# Side-chain swaps in a minibinder against a Flaumdravirus protein

The target was the dATP/dGTP diphosphohydrolase N-terminal domain-containing protein from Flaumdravirus, possibly represented here by just one domain.

Target sequence: MYKVSDIEDTSNGKIYTVTDSGEGCLVLVSWADGAYGAGKTGYLRSTVESLVRSGRWKVVGDKTSDISITNFGTKADMGMYRPDIETRKVGKVPVHMAIDGFPLALFEVSKVMGWAADVKGYKLHDWRNLPDAGTALSSAGYRHMLENSLQKSQGLSATERVDHESGLIHLAHQAFNILAEMELVLGGKIA

Starting binder, 64 residues: SEEAKELFRIQIQELYNIVMPYLDDGMKDKDELRERLAQFKDKWGDQLSPEVLMLYNFMMGEAQ

This is the structural model for those sequences.
């Protein structure tokens, strides 16, 4: 048997369904329409209670159901996941999760970018203005991919597989080229 | 297996030697690259290691 509440986020008018089994510390929060379509995630019960107590979330309906009318709901659907709901707005892209999730990788990519600026003489973000940038960036990325695979076949570990010019790992070079190509595609500068 | 490792080494070296000149030349001769990639695929057939097959598929897509 589950307690099911419809909740309005008063900051934006969005409606969520909260399903509480009464077991454990998690409740299921679900929505029908978000930026990425229908979705669901686990929240701490205490977090939901705090949002309701503060007035940020407003209960707009309560019911009890052993089968949710919104088609959610076993304990397994209540997943392993703890969002930081004070900083996350439903329907917004969680940029902070991407940045916080890859600190080592982003630091290595930053070293590649710094090497390009300091040693190769490229101005900051010159790759944004390359002629034939789509081919140039993808070819450079594939070159690093093949170099990495060749060095792997020679028995080198992931951190030993470095570009001979920069001394930086091929994976970091490949990641930079992928990110740069993706940035230009999404910005409409290349197809 | 030791045989699989040796096949991977040989295959990745051959794929590298086929592809790198075209990457260095800015992919100007895509038709030729596709032909050489196809010959490489035919040579090895079902003996291609999975990682090499994945790399082949990426490069064939870029050569379109």
């Amino acid at each position: 048997m589950y307690k099911v509440s419809d909740i309005e986020d008063t900051s934006n008018g969005k409606i969520y369904t909260v399903t509480d089994s009464g077991e454990g510390c998690l409740v299921l929060v679900s929505w029908a329409d978000g930026a990425y379509g229908a979705g669901k995630t686990g929240y701490l019960r205490s977090t939901v209670e705090s949002l309701v107590r503060s007035g940020r979330w407003k209960v707009v309906g309560d019911k009890t159901s052993d089968i949710s009318i919104t088609n959610f709901g076993t304990k397994a659907d209540m997943g392993m996941y703890r969002p930081d709901i004070e900083t996350r707005k439903v329907g917004k892209v969680p940029v902070h999760m991407a940045i916080d999730g890859f600190p080592l990788a982003l630091f290595e990519v930053s070293k590649v970018m710094g090497w390009a600026a300091d040693v190769k003489g490229y101005k900051l973000h010159d790759w944004r203005n390359l002629p034939d940038a789509g081919t140039a960036l993808s070819s450079a990325g594939y070159r690093h991919m093949l170099e990495n695979s060749l060095q792997k076949s020679q028995g080198l570990s992931a951190t030993e597989r470095v570009d001979h010019e920069s001394g930086l790992i091929h994976l970091a070079h490949q990641a930079f080229n992928i990110l740069a190509e993706m940035e230009l595609v999404l910005g409409g500068k290349i197809a | 297996s030791e045989e699989a490792k040796e096949l991977f080494r040989i295959q990745i070296q051959e794929l590298y030697n086929i592809v790198m000149p075209y990457l260095d030349d800015g992919m100007k001769d895509k038709d030729e690259l596709r032909e050489r990639l196809a010959q490489f695929k035919d040579k090895w057939g079902d003996q291609l290691s999975p990682e090499v097959l994945m790399l082949y598929n990426f490069m064939m897509g870029e050569a379109q």

The site was a helical stretch of the target from Thr135 to Gln154. It offered nonpolar side chains (Met145, Leu146, Leu150), an aromatic ring (Tyr142), several serines, and charged groups (Arg143, Glu147, Lys152). Every structure and binding effect below is a computed estimate, presumably reasonable but never measured.

Each mutant was compared with the working design, the best one up to that point. At first this was the starting binder, which could not be placed on the target with confidence.

## Tyr16Asp

This swap put a short, acidic side chain in place of a large aromatic one in the binder's helix 1. Tyr16 had no reliable contacts, given the uncertain starting placement. The modelled interaction got weaker, and the tyrosine stayed. The mutant's position was also uncertain, so no contact explained the loss.

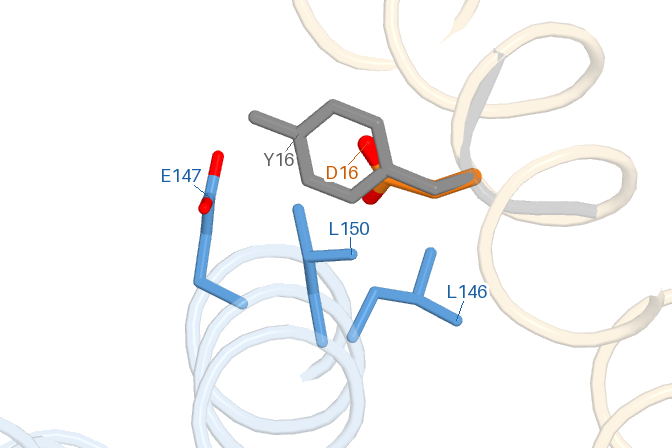
Tyr16Asp near the target's Leu146, Glu147 and Leu150, with the old binder laid onto the new pose, the old side chain gray, the new one orange and target residues blue. Here and below, any dashes link polar atoms that lie close in one sampled model; a bond that most other predictions lack is treated as absent in the text.

## Met59Tyr

Met59, in the binder's helix 3, likewise had no known partners. Trading its flexible chain for tyrosine's rigid ring was computed to be unfavorable. The binder still had no dependable placement, leaving the cause open.

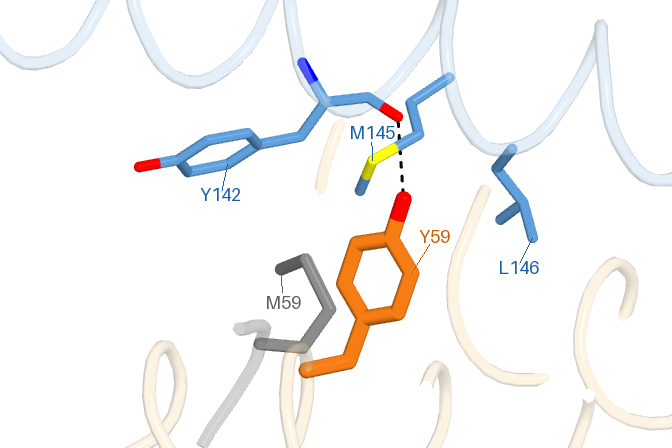
Met59Tyr with the target's Tyr142, Met145 and Leu146.

## Phe58Val

Next door, the binder's Phe58, also without assignable contacts, became a small, branched valine. The mutant was a far better predicted binder and became the working design.

The binder now settled into a defined position, with Val58 against the target's Tyr142 and Met145. The phenyl ring may have been too bulky to let helix 3 lie there, whereas valine offered nonpolar contact in less space.

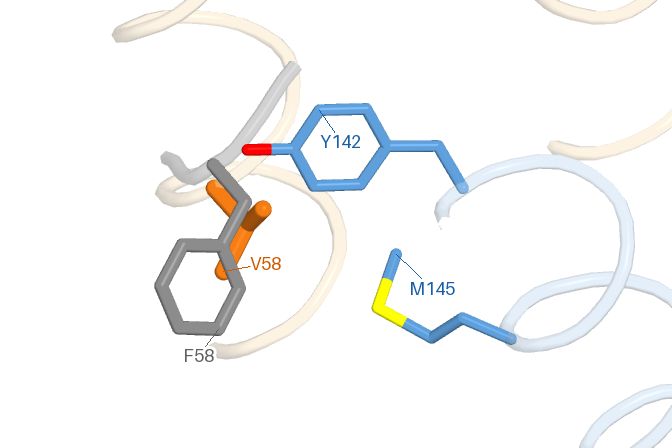
Phe58Val beside the target's Tyr142 and Met145.

## Arg9Asn

In the new working design, Arg9 of helix 1 rested against the target's Ser153. Replacing it with asparagine was predicted to diminish binding sharply, and the binder lost its defined position. One contact hardly explained so much, although arginine's reach, charge or greater tendency to form helices might have mattered.

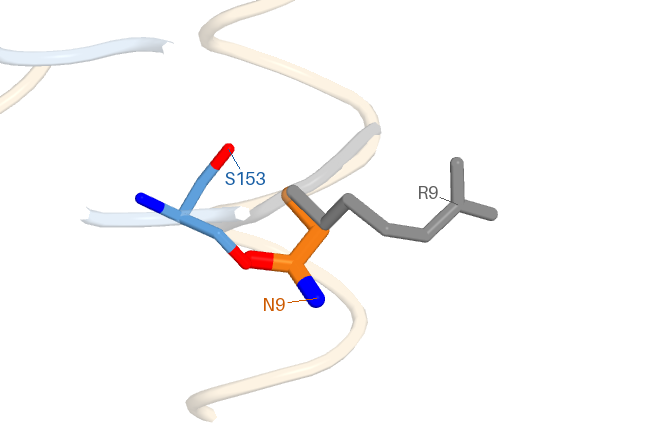
Arg9Asn near the target's Ser153.

## Ile12Phe

The binder's Ile12, a turn further along helix 1, lay against the target's Ser149 and Leu150. With phenylalanine there, the modelled interaction got much weaker, and the complex could no longer be predicted with confidence. A broad, rigid ring probably did not fit between the helices.

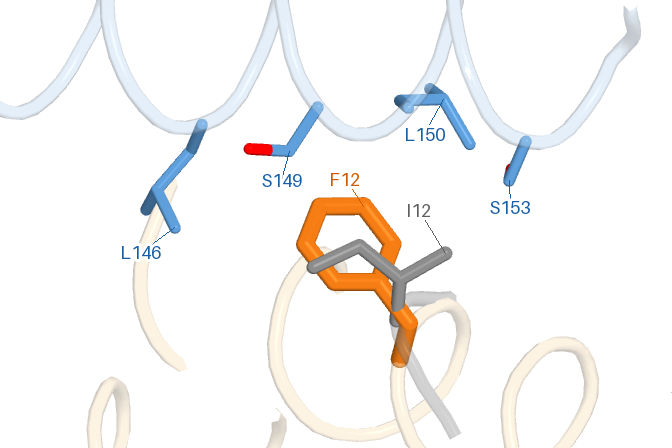
Ile12Phe with the target's Leu146, Ser149, Leu150 and Ser153.

## Ile12Gly

This swap removed the same side chain entirely, and with it the carbons touching the target's Ser149 and Leu150. The result was a poorer predicted binder, though the loss was smaller than with phenylalanine.

Gly12 only grazed Leu150, and a new hydrogen bond from the binder's Glu51 to the target's Ser149 did not compensate. Glycine likely left a gap and loosened the helix. Position 12 seemed to need filling, but with a suitable shape.

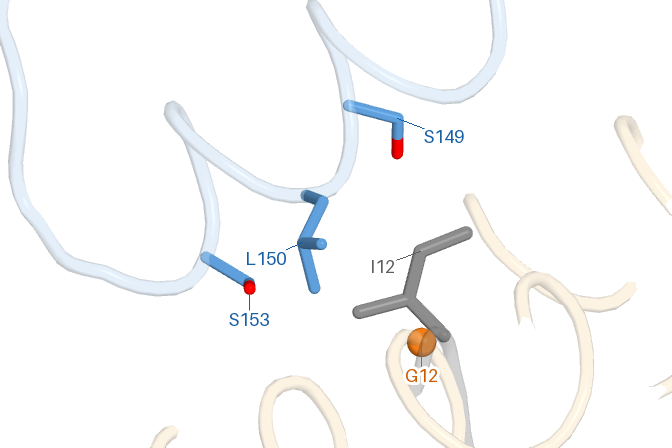
Ile12Gly near the target's Ser149, Leu150 and Ser153.

## Glu62Ser

Near the end of helix 3, the binder's Glu62 leaned on the target's Tyr142 and hydrogen-bonded to it. Shortening it to serine left predicted binding about the same, and the working design kept glutamate. Ser62 still touched the tyrosine without the hydrogen bond, suggesting that this bond added little, as is common where water can compete.

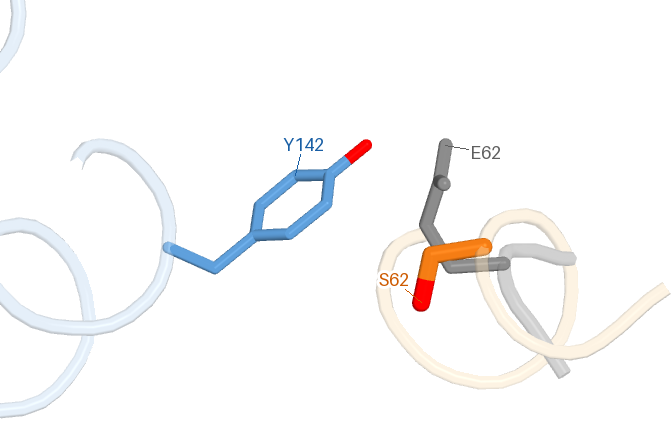
Glu62Ser beside the target's Tyr142.

## Arg9Ile

The binder's Arg9, in contact with the target's Ser153, was exchanged for nonpolar isoleucine. This was computed to be unfavorable, though less so than asparagine, and the placement again became unreliable. Both replacements were shorter, uncharged and less suited to a helix than arginine, so these mutants could not show which property counted.

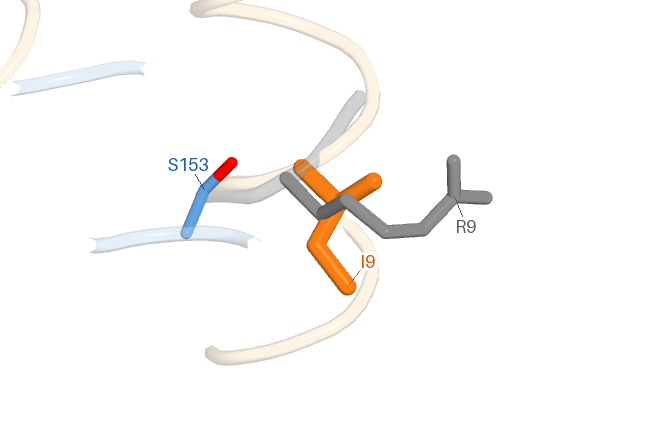
Arg9Ile near the target's Ser153.

## Leu55Asn

Leu55, in the binder's helix 3, sat against the target's Met145. Swapping it for asparagine, similar in size but polar, was predicted to boost binding. The working design now carried Phe58Val + Leu55Asn.

Asn55 kept the Met145 contact, reached Leu146 and formed a hydrogen bond to Ser149. Elsewhere, the binder's Leu15 met the target's Leu146, and its Glu51 touched and hydrogen-bonded to Ser149. The amide probably suited this spot because a serine hydroxyl bordered the nonpolar patch, offering a partner that leucine could not use.

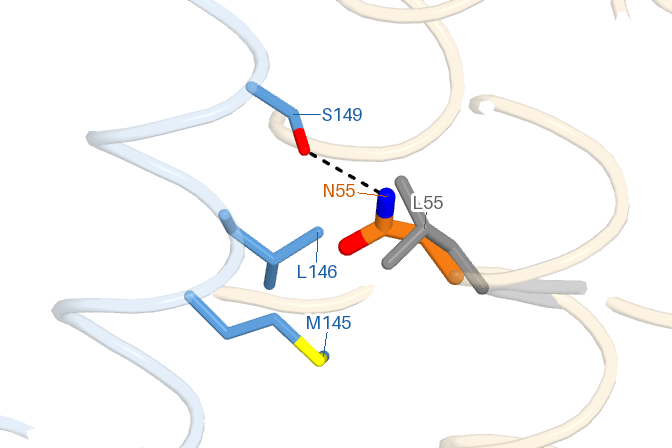
Leu55Asn with the target's Met145, Leu146 and Ser149.

## Met59Phe

The binder's Met59 now had clear partners in the target's Tyr142 and Met145. Phenylalanine in its place made the modelled interaction weaker.

The ring kept both partners and added Leu146, but other binder residues lost contacts: Leu15 with Leu146, Leu23 with Tyr142, and Asn55 with Met145. It may have propped the surfaces apart, which would also fit the earlier tyrosine result. A local gain can be outweighed across the rest of an interface.

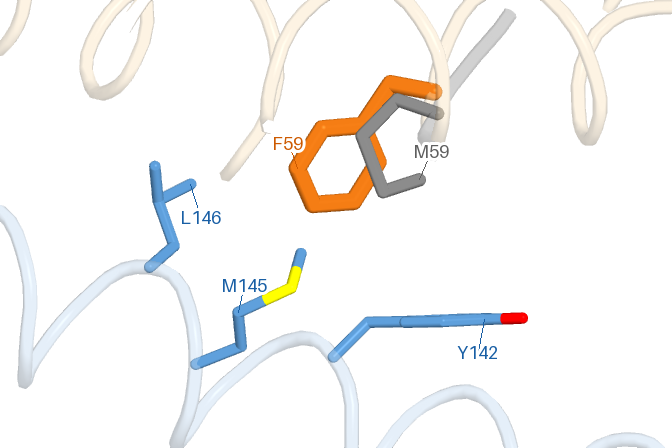
Met59Phe with the target's Tyr142, Met145 and Leu146.

## Asn55Ala

The binder's Asn55, which touched the target's Met145 and Leu146 and hydrogen-bonded to Ser149, was trimmed to alanine. The mutant was a far poorer predicted binder.

Ala55 scarcely reached Met145 and Leu146, the hydrogen bond was gone, and the binder shifted. Its Leu15 left Leu146, and its Glu51 no longer nestled against Ser149. Taken with leucine, this suggested that position 55 benefited from both bulk and a polar group.

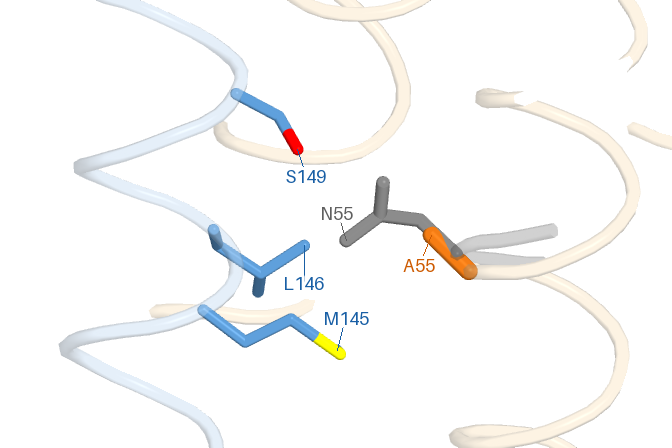
Asn55Ala near the target's Met145, Leu146 and Ser149.

## Met59Val

Here the binder's Met59, lying on the target's Tyr142 and Met145, became valine. The swap was predicted to diminish binding. Val59 lost Tyr142 and only brushed Met145, so it was probably too short. With both aromatic replacements also faring worse, methionine appeared to supply reach without excess width.

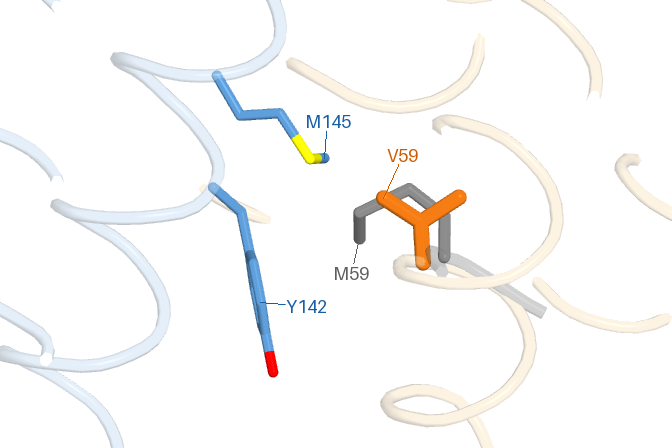
Met59Val near the target's Tyr142 and Met145.

## Ile12Met

Ile12 of the binder, still against the target's Ser149 and Leu150, was replaced by the longer, unbranched methionine. The modelled interaction got stronger, and Met12 joined Val58 and Asn55 in the working design.

Met12 retained those contacts and extended to Leu146 and Ser153, although the binder's Leu15 lost touch with Leu146. A flexible chain could plausibly follow the target's surface, filling space that glycine left empty without the rigid bulk of phenylalanine.

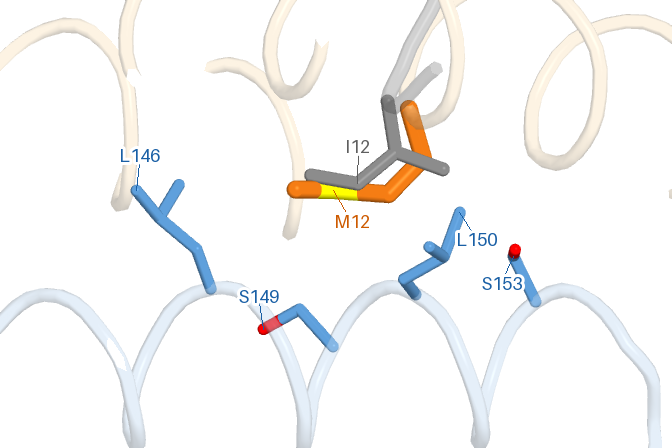
Ile12Met with the target's Leu146, Ser149, Leu150 and Ser153.

## Phe8Ile

Phe8, in the binder's helix 1, covered the target's Lys152 and Ser153. Changing it to isoleucine was computed to be strongly unfavorable.

Ile8 made only glancing contact with Ser153. The binder's Glu51 also lost its hydrogen bond to Ser149 and its close fit against Ser149 and Lys152. An aromatic face suits lysine's long carbon chain, and this ring may have supported the neighboring polar contacts as well.

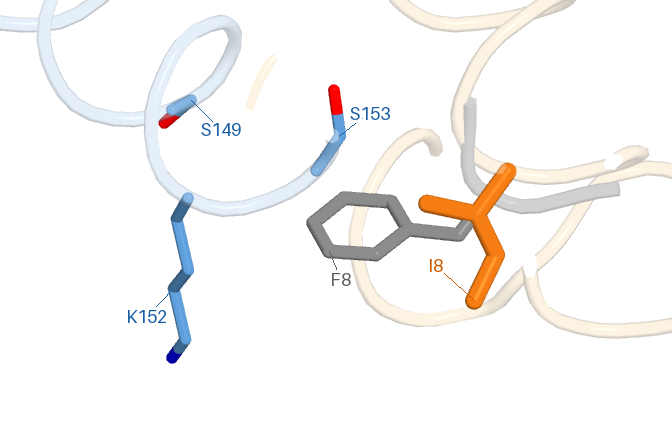
Phe8Ile with the target's Ser149, Lys152 and Ser153.

## Glu51Asp

The binder's Glu51, in helix 3, lay against the target's Ser149 and Lys152, with a hydrogen bond to the serine and a salt bridge to the lysine. Aspartate, one carbon shorter, made no appreciable difference to predicted binding, and glutamate was retained. Asp51 kept only the salt bridge, which suggested that charge pairing was the main contribution here.

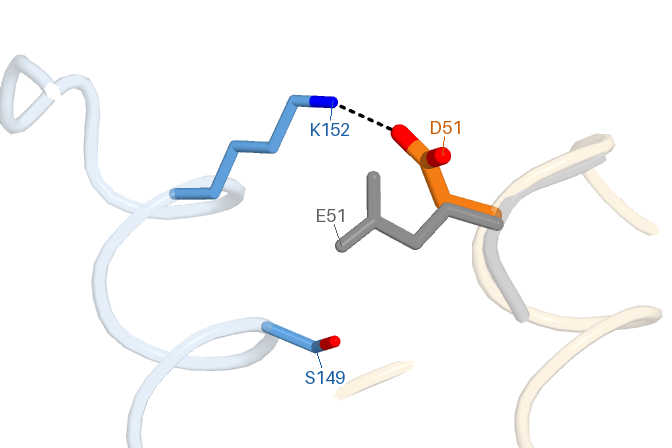
Glu51Asp beside the target's Ser149 and Lys152.

## Glu51Ser

Serine replaced the same glutamate, removing the charge that paired with the target's Lys152 and shortening the chain that reached Ser149. This gave a poorer predicted binder. Ser51 had minimal contact with Lys152, and the binder moved on the target. Since aspartate was tolerated, losing the salt bridge was the likeliest cause.

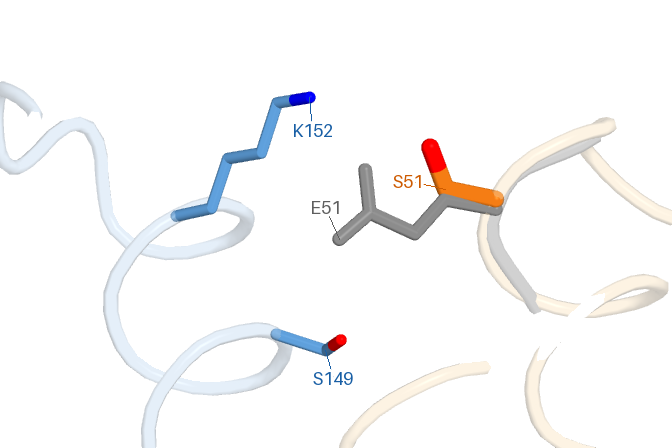
Glu51Ser near the target's Ser149 and Lys152.

## What this target wants from a binder

The best design overall was Ile12Met + Leu55Asn + Phe58Val. It was a far better predicted binder than the start, and its interface was modelled with confidence.

Final sequence: SEEAKELFRIQMQELYNIVMPYLDDGMKDKDELRERLAQFKDKWGDQLSPEVLMNYNVMMGEAQ

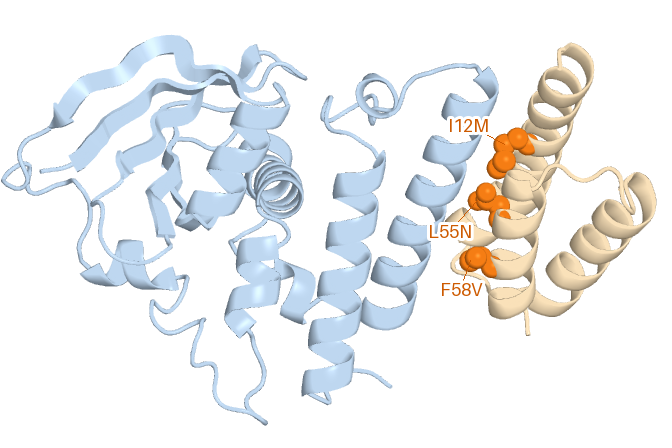
The final complex, with the target pale blue, the binder pale orange and the side chains that differ from the start as orange spheres.

Helices 1 and 3 carried the interface. In helix 1, the predictions favored an aromatic ring at position 8 over the target's Lys152 and Ser153, and a flexible, nonpolar methionine at 12 spanning Leu146 to Ser153. They also favored keeping Tyr16, which in the final model lay on the target's Leu146, Glu147 and Leu150 and hydrogen-bonded to Glu147. Arg9 was preferred to both replacements, although it was not among the final contacts.

The binder's Gln13, Val19, Met20 and Leu23 extended this surface, with a backbone hydrogen bond linking Leu23 to the target's Arg143 and a salt bridge linking Asp24 to the same arginine. None of these was varied, so their preferences remained unknown.

In helix 3, the predictions favored an acid at 51 for the target's Lys152 and an asparagine at 55 for Ser149. Against Tyr142 and Met145, they favored a small nonpolar residue at 58 and a slender, long one at 59. Position 62 tolerated losing its hydrogen bond.

The predictions argued against aromatic rings at 12, 58 and 59, against smaller side chains at 8, 9, 12, 16, 55 and 59, and against removing the charge at 51.